Scientist: The target is an alpha/beta hydrolase from candidate phyla bacteria: MKNAIILHAMGNTPNDFWYPWLKSNLEQRGYDVWAPQLPDTNNPQISNWVPYIINNGKFNEDTILIGHSAGAAVILSVLEELKVKISQAIIVSGFSTYPGGDGILKPIYDWEKIRNSAEEIVIINSDDDPYGHNDTRGRIMFDMLDMPNSAQIILKKQGHMGTEEFNQEYKKFPLLLRLVK

The starting minibinder is: SEELEKAVKKIYKKLLRFMLKVFLANPDDQEKTFRKGLEFLRENSTIDMTEEEEEEFVKQAFLEVLYK

Predicted structure:
């Protein structure tokens, strides 16, 4: 059974922005989709998000892992801990070296372990992300991954690709759907 | 009340946008970001808050600056 996991941003729910739209469309493709409500969402921490995702998620060679903002950043720690190689990870408005992201970021990552934990990793950044998670920041992550089956996709003027504080409803994300295997 | 909730959301968005501007200009100086956020809130809020409530409000916005 093909499965997908959708990880929401800080302060959000699985019913926000494009998450339910993507879930529905992937279900129509035959995916079993898990879009959890992550614990303590207004203060995301590796110490509770990572165990929650690992212990409750299904991970195998057909798994697609998709995250937004803090939910994208946490993918690095999830991939670092996996004992299997999944099909694809998609990192939307993610970050890996942002000063002040200590709780959801590790100071050091095993990038070799991360790159070997997914067959393909796609990074999606907007050039004008108001939280600073733009293409320059995503390029650092892309360079550290240093894997031939990866891509950074840079979008013009798409902001955070969903945020209440900057008035982005972003209820659909057709490009993201096309990028899912 | 609905009116109070609307006012709180409005000042929170303004506070967050201001703190992000300060932070992104000087990400290594977190104390400045917090201090400027508190000053901004005190100068611009129409909502009556205690000092402790102000600090907690700014703290929540600061967490969003760091983790969003």

Colleague: All structures and binding outcomes here are computed predictions, not laboratory measurements.

Scientist: The first round makes L66Y and K68M. Binder Leu66 grazes target Tyr98, Gly100 and Gly101, while the terminal Lys68 lies against target Met10, Tyr131 and His160 and hydrogen-bonds to Met10 and Asn12. What happens to the interaction?

Colleague: It is predicted to loosen greatly, with no reliable placement of the binder. Lost hydrogen bonds or the bulkier tyrosine could be responsible.

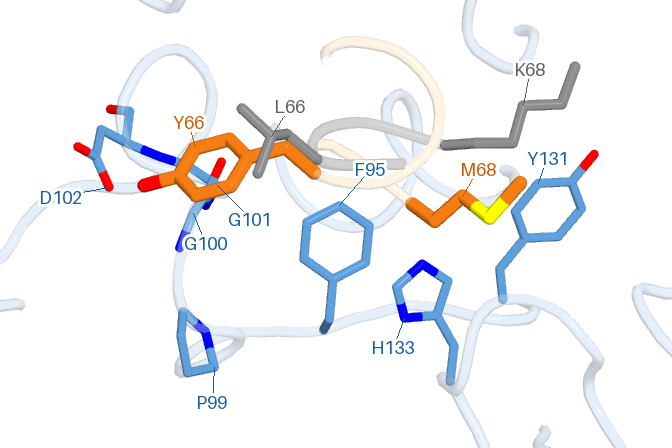
K68M and L66Y overlaid on the earlier pose near target Gly100, Tyr131 and His133, with old side chains gray, new ones orange and target residues blue. Each close-up shows one of several predicted models, with close polar atoms joined by dashes; the text follows the consensus of the predictions, so the two can differ.

Scientist: Next come Y12W and R17K in the first helix. Both original residues touch target Glu165, with Arg17 hydrogen-bonding to its backbone and leaning on Phe166. Is binding strength sacrificed?

Colleague: Yes, predicted strength falls sharply, and the pose becomes uncertain. Lysine keeps the charge but may not reproduce arginine's hydrogen bond, though tryptophan's size could also matter.

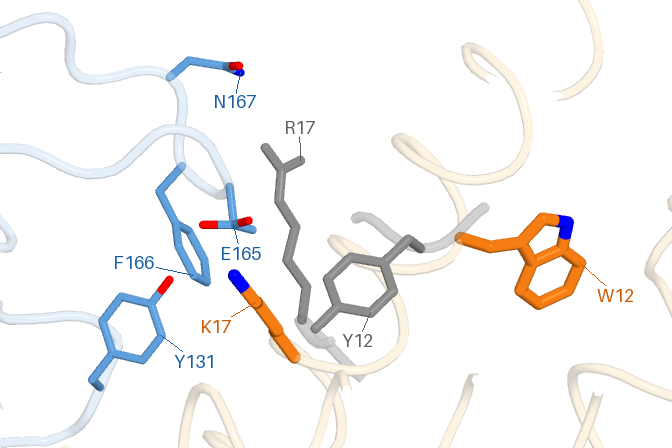
R17K and Y12W overlaid on the earlier pose beside target Glu165 and Phe166.

Scientist: In the third helix, Leu63 brushes target Met10, Asn42 and Asn43, and Leu66 skims the Tyr98 loop. Would L63W with L66N impair recognition?

Colleague: Severely, in the prediction, leaving no dependable pose. Such light contacts hardly explain that, although asparagine can weaken a helix.

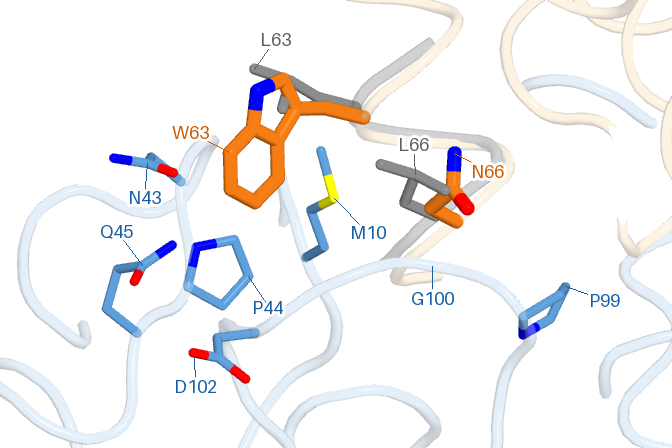
L66N and L63W near target Met10, Asn43 and Gly100.

Scientist: What do K13L and K68H do? Lys13 touches target Glu165 and hydrogen-bonds to Asn167, and Lys68 has its contacts around Met10.

Colleague: They greatly loosen the modelled interaction, and no convincing complex emerges. Leucine cannot supply that side-chain hydrogen bond, and a ring may fit poorly at 68.

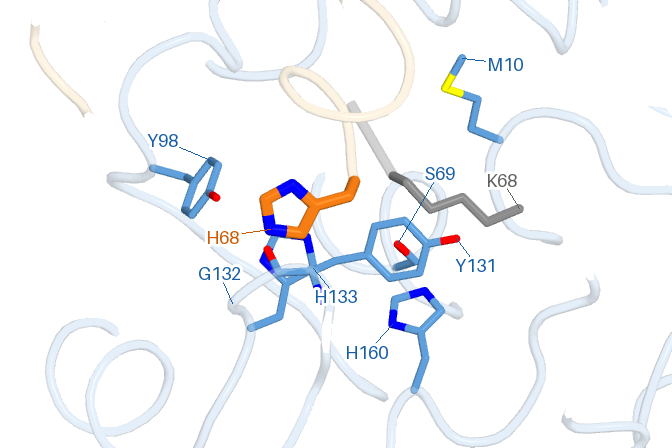
K68H overlaid on the earlier pose among target Met10, Tyr131 and His160.

Scientist: L63R and K68F again replace the leucine near target Met10 and the lysine against His160. Do they cost strength?

Colleague: Yes, a great deal of predicted strength, with the pose again unresolved. Position 68 may be unsuited to these larger hydrophobic or ring side chains, but each comes with a second replacement.

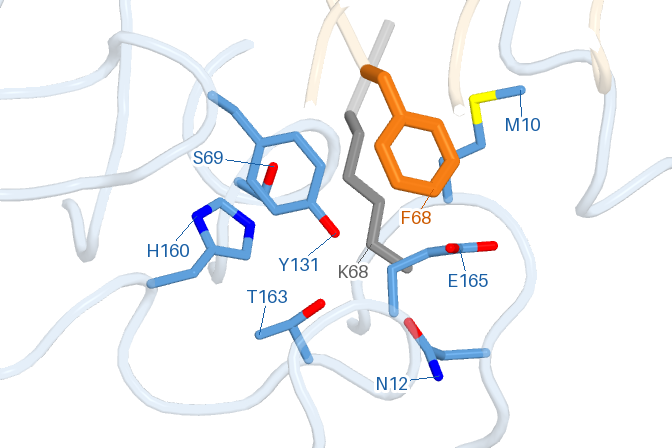
K68F beside target Met10, Tyr131 and His160.

Scientist: Now L24F and E64K. Leu24 rests on target Gly132. Glu64 touches target Met10, hydrogen-bonds to Tyr131 and sits against the similarly charged Glu165. I suggest this impairs recognition. True?

Colleague: Not true; predicted recognition improves greatly, and this becomes the running best. Phe24 spreads over target Pro99, Tyr131 and Gly132, while Lys64 forms a salt bridge with Glu165. Broader packing and turning repulsion into attraction plausibly both help, though their shares are unknown.

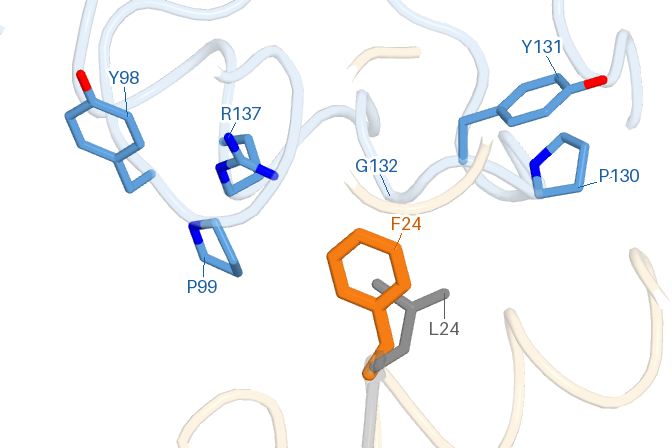
L24F beside target Pro99, Tyr131 and Gly132.

Scientist: On that design, what do Q30L and K68G do? Gln30, in the second helix, has no lasting target contact. Lys68 now lies against target Met10, Tyr131 and His160, its backbone bonded to His133.

Colleague: Nothing notable; the predicted interaction holds, and the running best stays. Leu30 just reaches target Gly100, and the Gly68 backbone hydrogen-bonds to Ser69 and His160. The lysine side chain appears dispensable here.

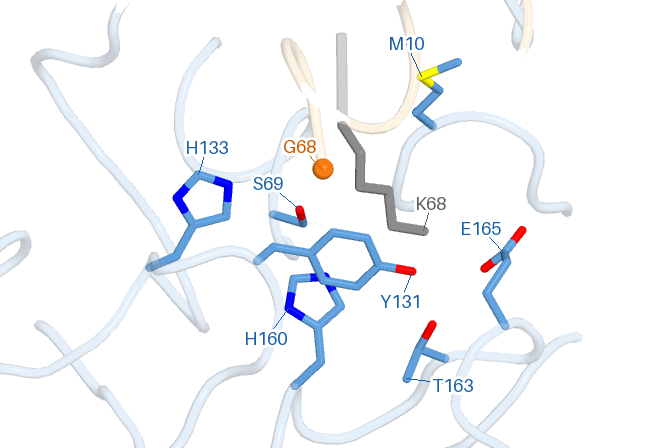
K68G near target Ser69, Tyr131 and His160.

Scientist: Then Y12F with Q30L. Tyr12 now only grazes target Glu165, and Gln30 still lacks a regular partner. Is strength sacrificed?

Colleague: Yes, predicted binding is weaker. Phe12 still grazes Glu165, and Leu30 finds no partner, so those contacts explain little. Elsewhere, binder Phe24 leaves target Pro99 and Leu66 loses backbone bonds, but the previous round shows those losses without a penalty.

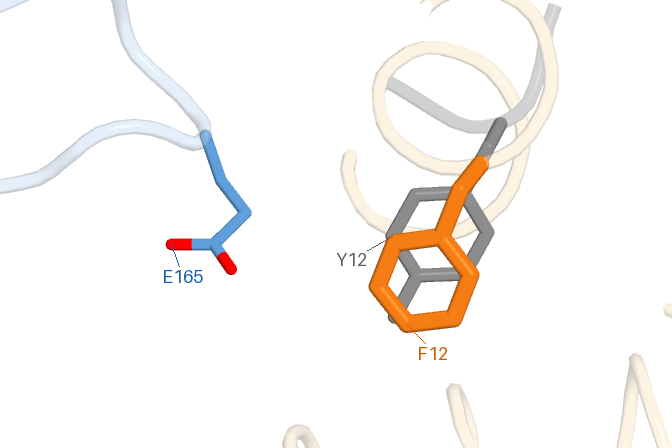
Y12F beside target Glu165.

Scientist: Consider R17F and Y67H. Arg17 bonds to the target's Glu165 backbone and touches Phe166, and Tyr67 rests on target Met10 and Asp102. Would recognition suffer?

Colleague: Yes, heavily, according to the prediction. His67 keeps both contacts and adds a hydrogen bond to the Asp102 backbone. Phe17 still meets Phe166 but loses the Glu165 bond, a likely contributor, although histidine's smaller ring may share the blame.

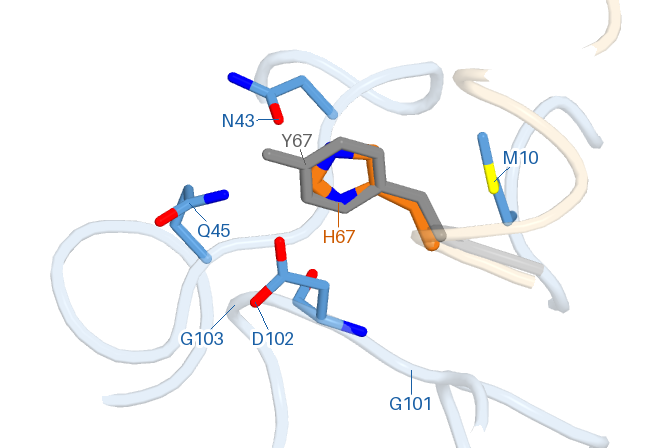
Y67H near target Met10 and Asp102.

Scientist: What about R17K with L20T? Arg17 has those same contacts, and Leu20 nestles against target Tyr131 and Phe166.

Colleague: The predicted interaction loosens greatly, with no trustworthy pose. Threonine probably covers those aromatic rings poorly. Arginine may also matter, since every variant lacking it fares badly, though none changes it alone.

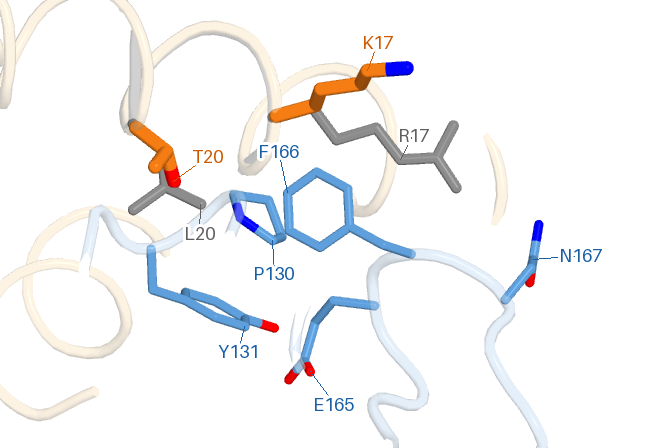
L20T and R17K beside target Tyr131, Glu165 and Phe166.

Scientist: Next are V65A and K68G. Val65 skims target Gly100, and Lys68 lies against Met10, Tyr131 and His160. Does trimming both sacrifice strength?

Colleague: No, predicted strength improves, making this the running best. The binder shifts, with Ala65 grazing target Tyr131 and the Gly68 backbone bonding to Ser69 and His160. Binder Leu16 gains target Phe166, and Gln30 bonds to the Pro99 backbone. Smaller side chains may let the helix end settle closer. K68G brings no gain alongside Q30L, so glycine alone may not account for this.

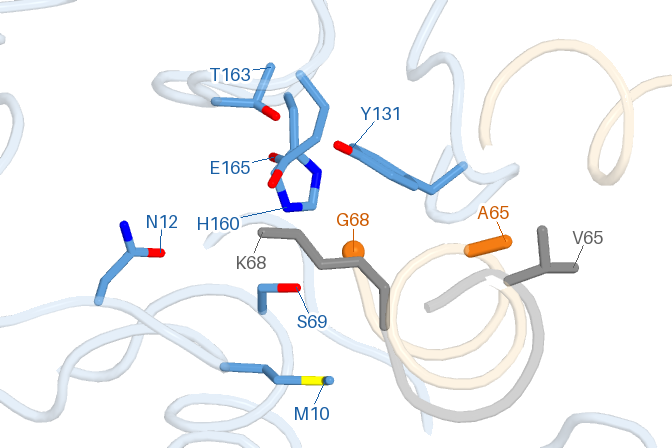
K68G and V65A near target Ser69, Tyr131 and His160.

Scientist: From there, take K64L and G68W. Lys64 pairs with target Glu165 and hydrogen-bonds to the Met10 backbone, while Gly68 bonds to Ser69 and His160. Would these impair recognition?

Colleague: Yes, predicted recognition collapses, and the binder's position is unclear. Leucine cannot form the salt bridge, and tryptophan probably crowds the terminal site.

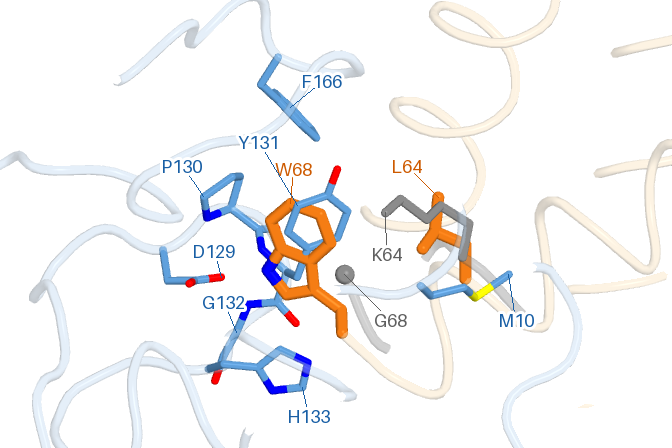
K64L and G68W overlaid on the earlier pose near target Met10, Tyr131 and His133.

Scientist: What do F23L and Y67L do? Phe23 rests on target Pro99. Tyr67 now sits among target Met10, Pro44, Ala70, Phe95 and Ile104, bonding to the Ile104 backbone and, through its own backbone, to Ser69 and His133.

Colleague: The predicted interaction holds about level, so neither is carried forward. Leu23 loses regular contact. Leu67 gives up Ala70 and the Ile104 bond but keeps the rest, suggesting that hydrophobic filling matters more than tyrosine's hydroxyl.

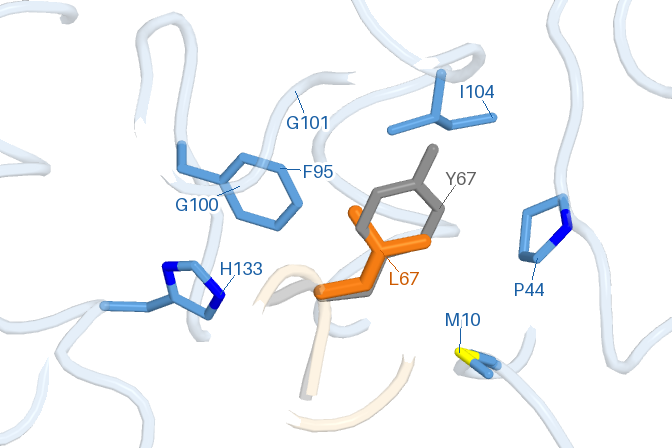
Y67L among target Met10, Pro44, Phe95 and Ile104.

Scientist: Now K10E and F23Y. Binder Lys10 makes no consistent contact, and Phe23 lies on target Pro99. Is any strength lost?

Colleague: Predicted strength is essentially preserved, and the running best stays. Glu10 also stays clear of the target, and Tyr23 only brushes Tyr98 and Pro99. Both positions seem peripheral.

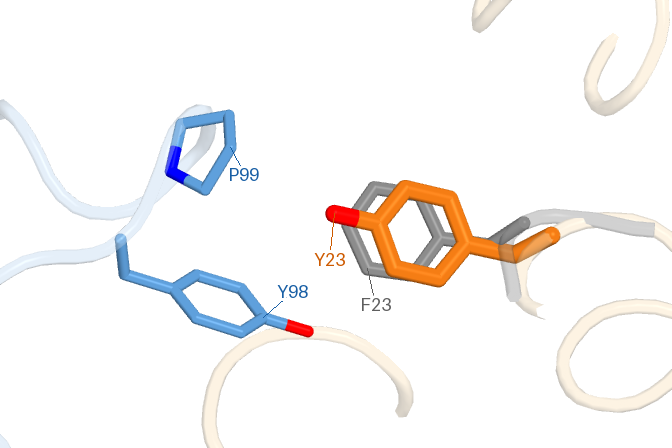
F23Y beside target Tyr98 and Pro99.

Scientist: Take P27I with Y67E. Pro27, in a binder loop, grazes target Pro99, and Tyr67 fills the pocket by Phe95 and Ile104. Would recognition be impaired?

Colleague: Severely, the prediction says, with no credible pose. Burying a charge in that hydrophobic pocket is probably costly, and losing proline may also disturb the binder's loop.

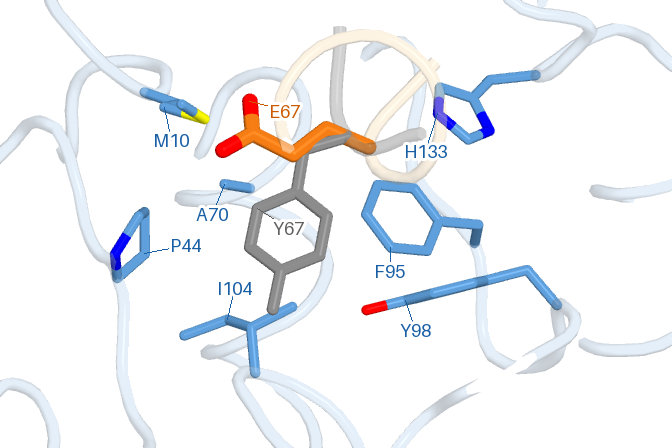
Y67E overlaid on the earlier pose among target Met10, Phe95 and Ile104.

Scientist: Which design is best overall?

Colleague: The one carrying L24F, E64K, V65A and K68G, predicted to bind far better than the start, with a confidently modelled interface: SEELEKAVKKIYKKLLRFMLKVFFANPDDQEKTFRKGLEFLRENSTIDMTEEEEEEFVKQAFLKALYG

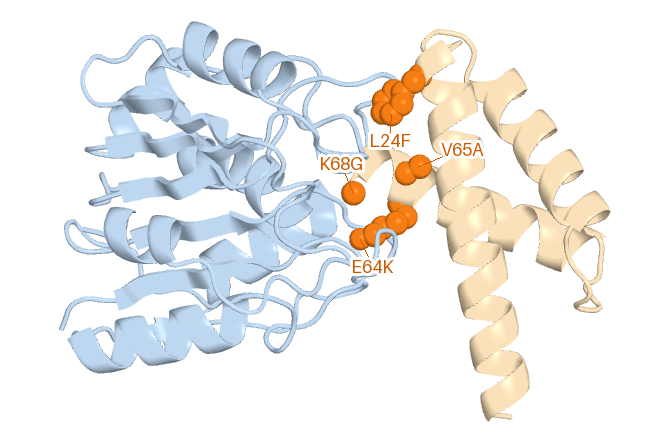
The final complex, with the target pale blue, the binder pale orange and side chains differing from the start as orange spheres.

Scientist: What does this target want from a binder?

Colleague: The predictions favor a first helix that lays hydrophobic Leu16, Leu20 and Phe24 across target Tyr131, Gly132 and Phe166, with Tyr12, Lys13 and Arg17 meeting the Glu165 loop. In the third helix, they favor a positive charge at 64 facing Glu165 and tyrosine or leucine at 67 in the hydrophobic pocket. Small residues suit 65 and 68, with the terminal backbone bonding to target Ser69 and His160. Binder positions 10 and 23 look tolerant.

Because replacements come in pairs, individual effects remain inferences. Still, the predictions argue against acidic residues at 64 or 67, bulky hydrophobic or ring side chains at 68, a small polar residue at 20, and giving up Arg17.